# Substitutions in a minibinder against Moth_1655

The target is the UPF0251 protein Moth_1655.

Target sequence: MPRPPICRRVEFLPGVTYFKPAAVPLRELEEVVLAVEELEAIRLKDKEGLEQEDCAARMGVSRPTFVRILNSARDKVADALVNGKAIRVEGGYYHLVGPKVRCRRCGHEWEPEQGGKEACPRCGSEELAGRGPGRGRCHRHGRFGEGEH

Starting binder: GPAALAARRQFPFDIMVAALAPIAKGVREGEEEEEEPSEERRRIAAIARRVLRRMRQREGWEVVIVQ

The two are predicted to dock like this:
Amino acid sequence: MPRPPICRRVEFLPGVTYFKPAAVPLRELEEVVLAVEELEAIRLKDKEGLEQEDCAARMGVSRPTFVRILNSARDKVADALVNGKAIRVEGGYYHLVGPKVRCRRCGHEWEPEQGGKEACPRCGSEELAGRGPGRGRCHRHGRFGEGEH
Amino acid sequence: GPAALAARRQFPFDIMVAALAPIAKGVREGEEEEEEPSEERRRIAAIARRVLRRMRQREGWEVVIVQ
């Protein structure tokens, strides 16, 4: 039952990031690649403590898709722990959204609704900061993974 | 600077620490807790518990950000 891929919404970009055994040089380690949306799934569920349905809504995916992403992420973390591998965070199929938007005119900050107007609810200005370029095409392979953040 | 780099490391580190708790319990989303975990899953959980204890003391694992 194939479905077209759903572009995941991600509220935080970590940069080119590794999680690794401390005593072993990075270049000597096998790597497990954790996609950006996989890290986001862990963040929402395990760090923020949101229920599955809320996590899925935040990421703009179905609940079953969220569960698959989260289980994949945890399997990769487990593989790295057991086998002493580095986890490299990069790539994925997502677009960046801010968890908050800030009005450049009056300084008001708020969490925009999905599909809501892009104007400050306090002063009506459309000059906003903190919202990424995630209204366009989804990136299948993140450009921030070009070696330098 | 060093302070900015340390701040960038803290957030991903905290996310990974959070992931260890369900792994240490052998939790898998969408599975019933009543199933007996496999020997492999129990071994993974034991390793994760050990890693989690050490990471609370900032030992054994680290975050590296490539510039």
């Amino acid at each position: 039952m194939p479905r077209p891929p759903i572009c995941r919404r991600v509220e935080f970009l970590p940069g080119v990031t590794y999680f690794k055994p401390a005593a072993v040089p990075l270049r000597e380690l096998e790597e497990v690649v954790l996609a950006v949306e996989e890290l986001e799934a862990i963040r929402l569920k395990d760090k923020e403590g949101l229920e599955q349905e809320d996590c899925a809504a935040r990421m703009g995916v179905s609940r079953p898709t969220f569960v698959r992403i989260l289980n994949s992420a945890r399997d990769k973390v487990a593989d790295a722990l057991v086998n002493g591998k580095a986890i490299r965070v990069e790539g994925g199929y997502y677009h960046l959204v801010g968890p908050k938007v800030r009005c450049r005119r009056c300084g008001h900050e708020w969490e925009p609704e999905q599909g809501g107007k892009e104007a400050c609810p306090r002063c009506g200005s459309e000059e906003l900061a903190g919202r990424g370029p995630g209204r366009g095409r989804c990136h299948r392979h993140g450009r921030f993974g070009e070696g330098e953040h | 600077g060093p302070a900015a780099l340390a701040a960038r490391r803290q957030f991903p580190f905290d996310i990974m620490v959070a992931a260890l708790a369900p792994i240490a319990k052998g939790v898998r989303e969408g599975e019933e807790e009543e199933e007996e975990p496999s020997e492999e899953r129990r071994r993974i959980a034991a390793i994760a518990r050990r890693v989690l204890r050490r990471m609370r003391q900032r030992e054994g694992w680290e975050v590296v950000i490539v510039q």

All structures and changes in binding described here are predictions, not measurements.

## Mutant 1

The binder's first helix takes F to Y at position 11 and P to I at position 12. F11 lies against target F12, R43 and K47, and P12 against target T17.

The mutant comes out ahead in the prediction and becomes the current lead. Y11 adds hydrogen bonds to target R43 and E48, while I12 also reaches target F12 and P14. The new hydroxyl, the extra packing or the removal of a helix-straining proline could each contribute.

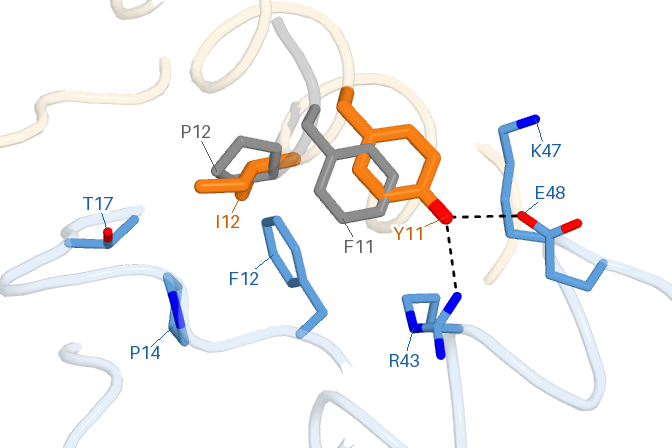
F to Y at position 11 and P to I at position 12 (old side chains gray, new orange), with target F12, P14, R43 and E48 in blue. Dashes in these pictures mark polar contacts in a single prediction; some don't hold up in repeat predictions, and the text doesn't count them.

## Mutant 2

The substitutions are I to L at position 12 and G to N at position 60. I12 touches target F12, P14 and T17; G60, in a loop, forms a backbone hydrogen bond with target A22.

This pair ranks lower than the current lead. N60 keeps the backbone bond, but L12 loses target P14. Leucine may fit less well, or the loop may prefer glycine's flexibility.

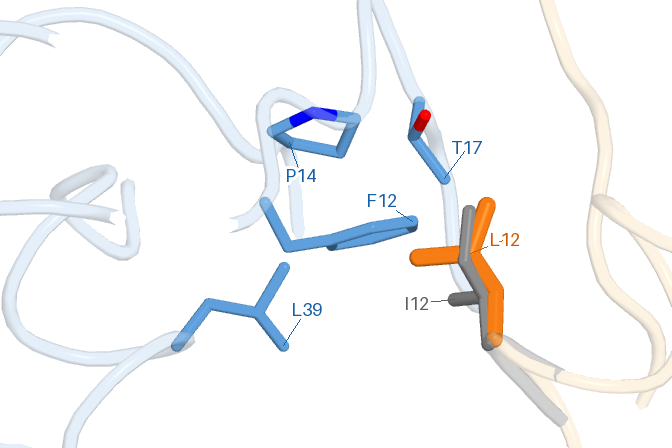
I to L at position 12, beside target F12, P14, T17 and L39.

## Mutant 3

The first helix receives R to K at position 8 and L to D at position 20. R8 hydrogen-bonds to the backbone of target L13 and P14, and L20 rests on target L81.

The mutant falls far behind in the prediction. It has no reliable placement on the target, so its contacts cannot be read. A plausible cause is the cost of burying a carboxylate beside a leucine, though lysine may share the blame.

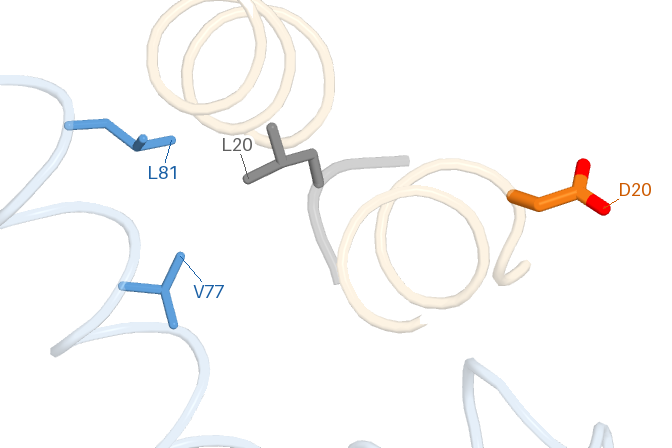
L to D at position 20, overlaid on the current lead's pose near target V77 and L81.

## Mutant 4

This mutant combines Y to W at position 11, I to H at position 12 and P to R at position 22. Y11 contacts target F12, R43, K47 and E48; I12 meets target F12, P14 and T17; P22 touches target R74.

The ranking is essentially unchanged, and the current lead stays. W11 trades tyrosine's hydrogen bonds for contact with target P14 and L39, and H12 hydrogen-bonds to target T17. R22 forms a salt bridge with target D46 but sits near the target's positive K45 and R74. Gains and costs may cancel.

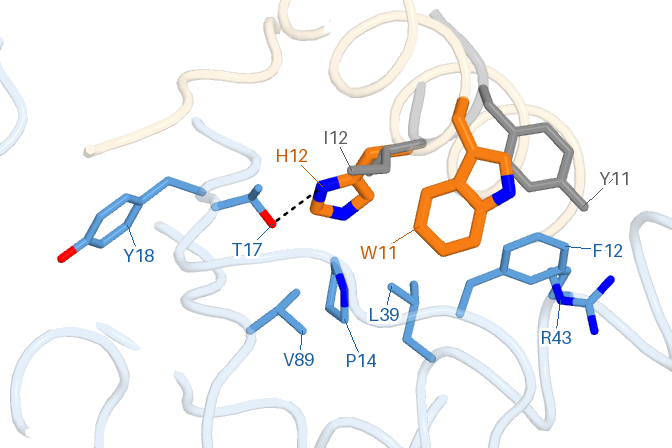
Y to W at position 11 and I to H at position 12, among target F12, P14, T17, L39 and R43.

## Mutant 5

Here A to M at position 18 accompanies E to K at position 62. A18 faces target D46 and K47. E62, in the binder's strand, touches target A22 and holds target K20 by a backbone hydrogen bond and a salt bridge.

The prediction puts this mutant level with the current lead, and it is not kept. M18 has the same partners as alanine. K62 retains the backbone bond but puts like charges together, suggesting that the salt bridge is dispensable, unless methionine compensates.

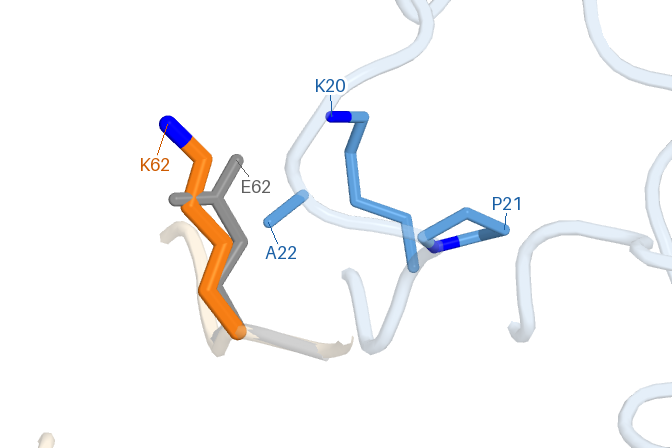
E to K at position 62, next to target K20, P21 and A22.

## Mutant 6

The changes are I to L at position 15 and V to I at position 51. I15, in the first helix, contacts target I42, R43 and K47; V51, in the second, contacts target L81.

The modelled interface improves, making this the current lead. L15 exchanges target I42 for L39, I51 stays on target L81, and binder R8 now hydrogen-bonds to target T17. A closer hydrophobic fit at either substituted site is a likely explanation.

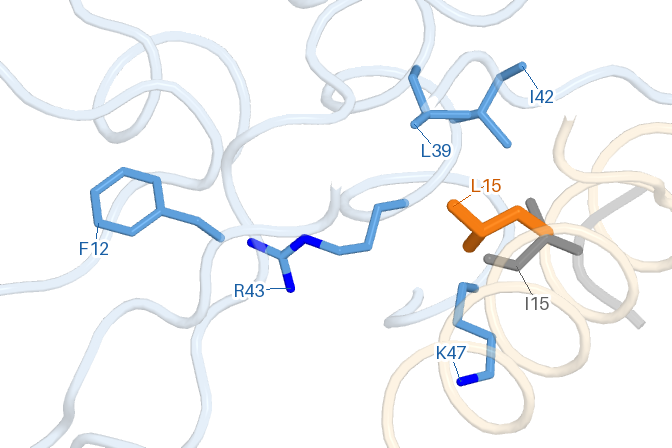
I to L at position 15, with target L39, I42, R43 and K47.

## Mutant 7

L to A at position 15 is paired with M to E at position 55. L15 sits against target L39, R43 and K47, while M55, in the second helix, meets target F19.

The mutant ranks far lower. A15 only grazes the target, and E55 makes no lasting contact. Both substitutions remove hydrophobic packing, which probably explains the drop, but their shares cannot be separated.

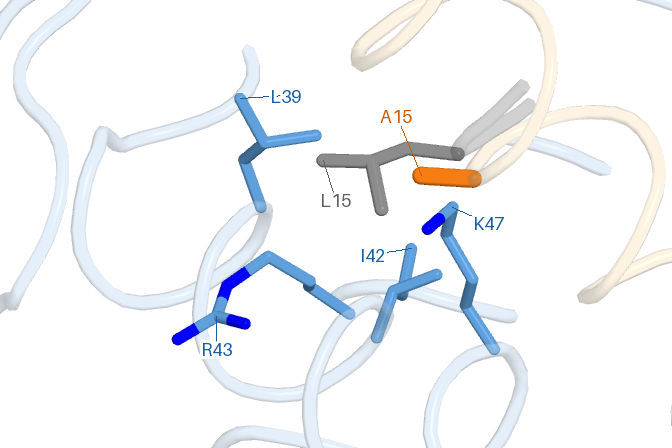
L to A at position 15, facing target L39, I42, R43 and K47.

## Mutant 8

The first helix takes R to Q at position 8 and A to I at position 19. R8 touches target L13 and hydrogen-bonds to target T17; A19 touches target I42.

Predicted binding holds about steady, so the current lead remains. Q8 preserves the hydrogen bond, and I19 extends to target A73, R74 and V77. Binder I47 loses target V82, which may offset the added packing.

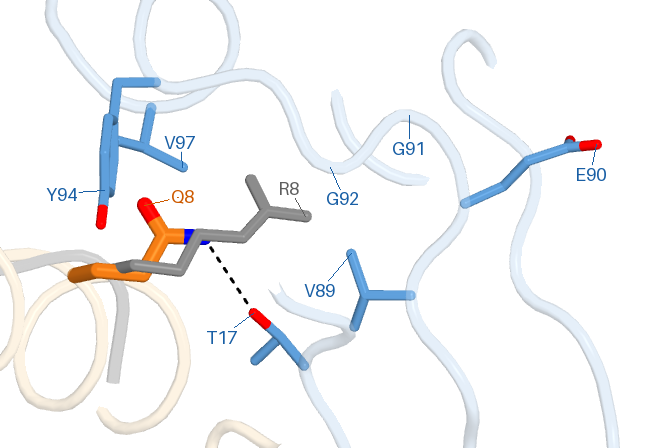
R to Q at position 8, near target T17, V89, G91 and Y94.

## Mutant 9

The substitutions are A to Q at position 4, M to V at position 55 and E to Q at position 62. A4 brushes target E11 and L13, M55 lies on target F19, and E62 pairs with target K20.

The modelled interface deteriorates sharply. Q4 finds no stable partner, V55 scarcely reaches target F19, and Q62 keeps its backbone bond without the salt bridge. Since mutant 5 tolerates losing that bridge, the shorter side chain at position 55 is the stronger suspect.

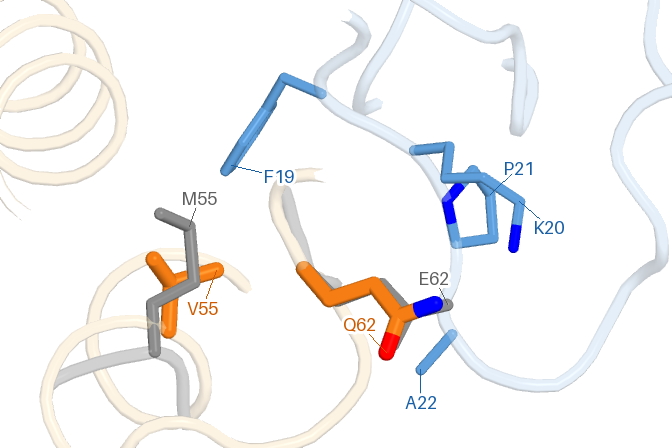
E to Q at position 62 and M to V at position 55, with target F19 through A22.

## Mutant 10

I to V at position 23 comes with V to D at position 27. I23 lies across R74, V77 and A78 of a target helix; V27, in the binder's following loop, skims target R74.

This mutant comes out far behind in the prediction. V23 retains only target A78, and D27 forms no steady contact despite the nearby arginine. Lost packing, an unpaired charge or both may be responsible.

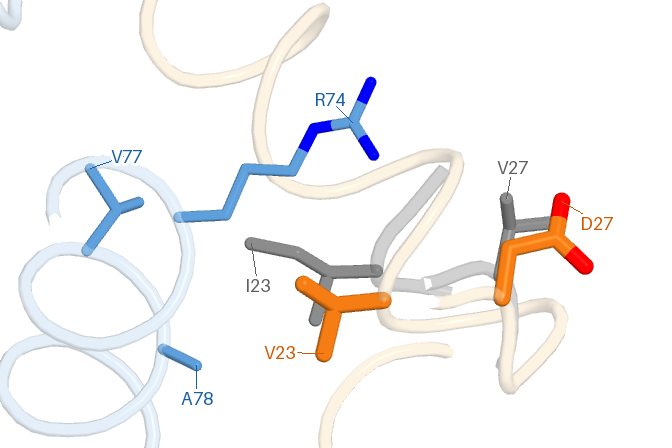
I to V at position 23 and V to D at position 27, beside target R74, V77 and A78.

## Mutant 11

This mutant carries A to S at position 18 and A to I at position 19. A18 contacts target D46 and K47, and A19 contacts target I42.

It ranks lower than the current lead. S18 keeps the same neighbours and I19 adds target R74 and V77, but binder Y11 loses its packing against target R43, and binder E29 its salt bridge to target K45. As mutant 8 tolerates I19, serine's weaker helix preference may be the cost.

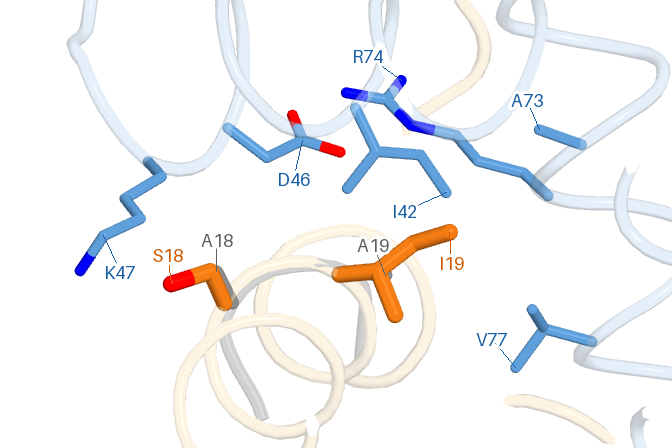
A to S at position 18 and A to I at position 19, among target I42, D46, K47, R74 and V77.

## Mutant 12

The changes are A to F at position 4, F to W at position 13 and E to P at position 29. A4 lightly contacts target E11 and L13, as F13 does target F19. Loop residue E29 forms salt bridges with target K45 and R74 and hydrogen bonds with target Q52 and N71.

The prediction is roughly a tie, and nothing is carried forward. F4 meets target E11, H95 and V97, and W13 settles on target F19. P29 rests on target L70, N71 and R74 without the polar bonds, a loss the new aromatic packing may balance.

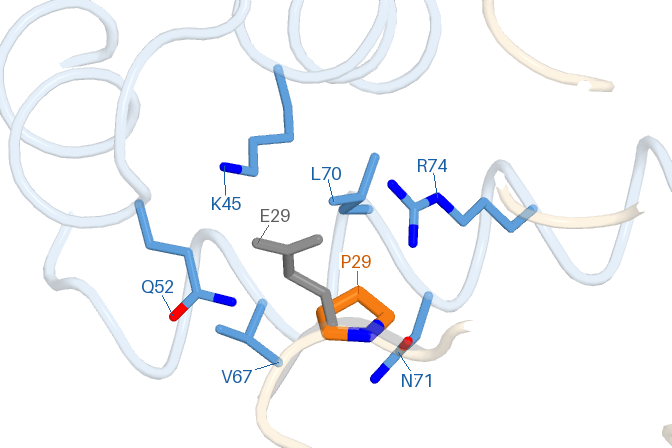
E to P at position 29, with target K45, Q52, L70, N71 and R74.

## Mutant 13

This mutant combines L to A at position 20, R to G at position 58 and V to I at position 64. L20 touches target L81, and loop residue R58 has no regular partner. V64 pairs with the backbone of target Y18 and lies against target Y18 and K20.

The combination ranks higher and becomes the current lead. I64 keeps valine's contacts, A20 hardly reaches target L81, and G58 stays unengaged. Binder A19, W61 and V63 gain target V77, G84 and F19, respectively. The binder may seat more closely, though contacts at the substituted sites do not explain the gain.

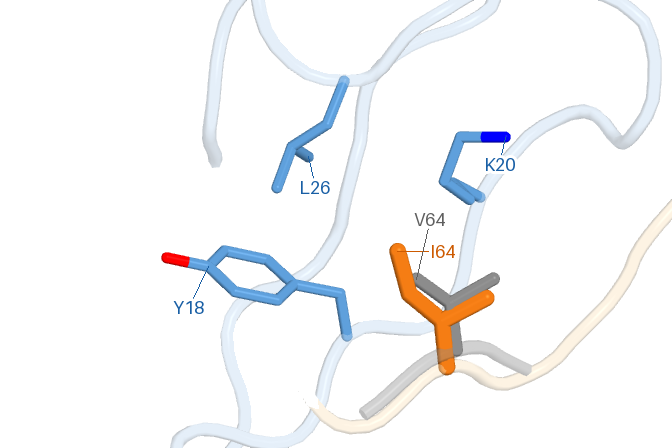
V to I at position 64, beside target Y18, K20 and L26.

## Mutant 14

A to Y at position 19 joins I to M at position 64. A19 sits against target I42 and V77, and I64 against target Y18 and K20.

The mutant lands far behind in the prediction. Y19 additionally reaches target L34 and L39, while binder I12 and A18 lose contacts. M64 keeps its backbone bond but shifts its packing from target Y18 to L26. Tyrosine may crowd the first helix, or methionine may suit the strand less than a β-branched residue.

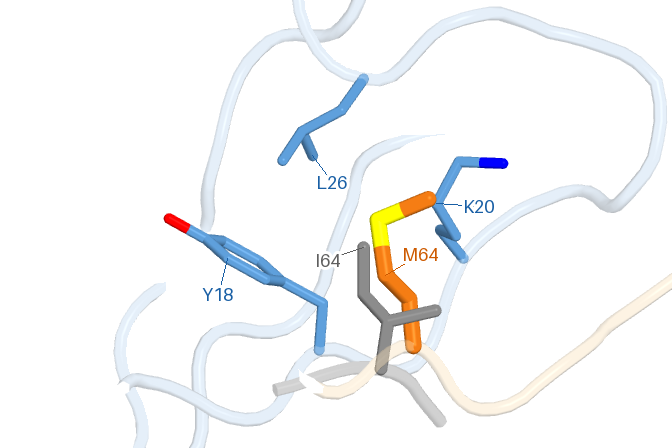
I to M at position 64, with target Y18, K20 and L26.

## Mutant 15

The substitutions are R to K at position 28, E to W at position 62 and I to V at position 65. R28 touches target N71 and forms a salt bridge with target D75. E62 pairs with target K20, and I65 contacts target G15 and T17.

The modelled interface deteriorates greatly, and the binder shifts on the target. K28 loses the salt bridge, W62 abandons the backbone bond and lies on target F19, and V65 disengages. Disrupted strand pairing is a likely contributor.

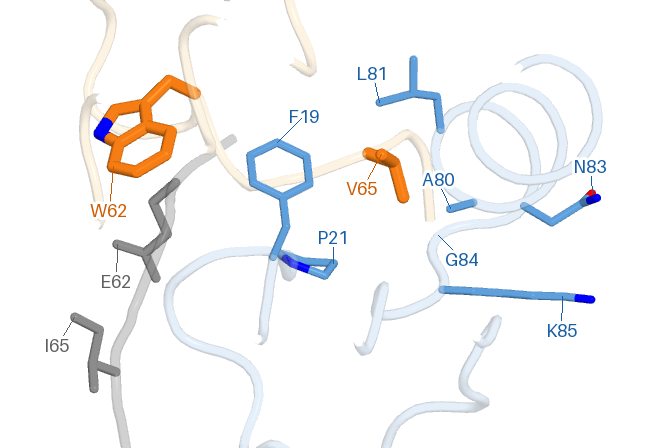
E to W at position 62 and I to V at position 65, with the old binder overlaid on the new pose near target F19, P21 and L81.

## Mutant 16

M to N at position 55 accompanies E to Y at position 62. M55 contacts target F19, and E62 contacts target K20 and A22.

This pair ranks far below the current lead. N55 has no persistent contact, and Y62 keeps the backbone bond but not the salt bridge. Binder I12 also loses target T17, L39 and V89. Uncovering target F19 is again a plausible cause.

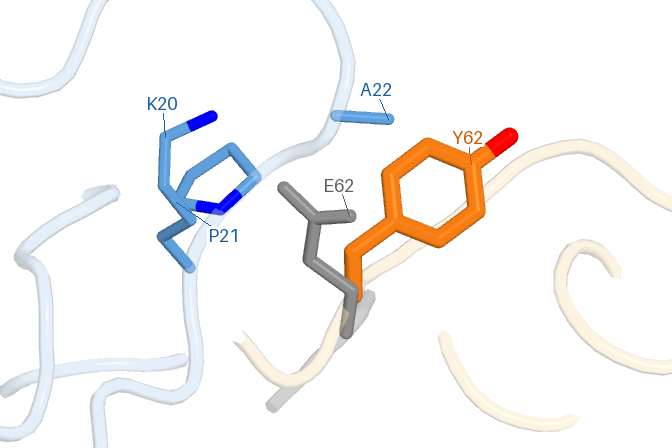
E to Y at position 62, next to target K20, P21 and A22.

## The resulting design

Mutant 13 is the best design overall and also carries the substitutions of mutants 1 and 6. It ranks far above the start, with a confidently predicted interface.

Final binder: GPAALAARRQYIFDLMVAAAAPIAKGVREGEEEEEEPSEERRRIAAIARRILRRMRQGEGWEVIIVQ

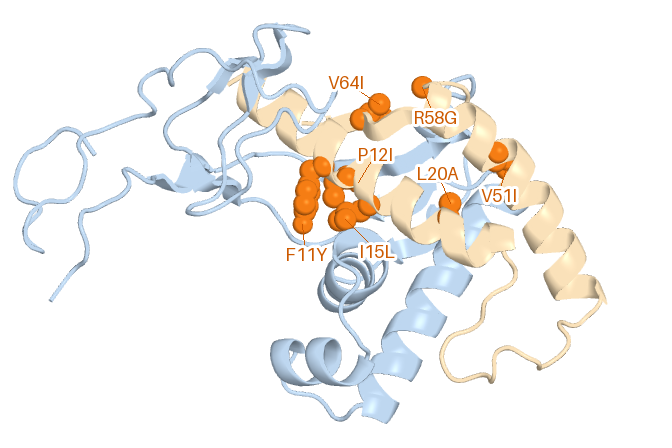
The final complex, with the target pale blue, the binder pale orange and side chains that differ from the start as orange spheres.

## What the predictions favor

Along the binder's first helix, the predictions favor an aromatic residue at position 11 beside target R43, isoleucine at 12 and leucine at 15 near target L39, and isoleucine at 23 across target R74, V77 and A78. Alanine suffices at positions 18, 19 and 20. In the following loop, binder R28 and E29 complement target D75 and R74, although E29 is replaceable when aromatic contacts are added elsewhere.

Target F19, L81 and V82 call for hydrophobic cover, supplied by binder M16, I44, I47, I51, M55 and W61. Every mutant replacing M55 ranks far lower, though each has other substitutions too. Binder positions 60, 62, 64 and 66 pair with the target backbone between V16 and A22. This pairing appears to matter more than the charge at 62, and valine or isoleucine suits 64.

With the caution that the substitutions come in groups, the predictions argue against shortening positions 15, 23 or 55, placing acidic residues against the hydrophobic surface, putting tyrosine at 19, or disturbing the paired strand.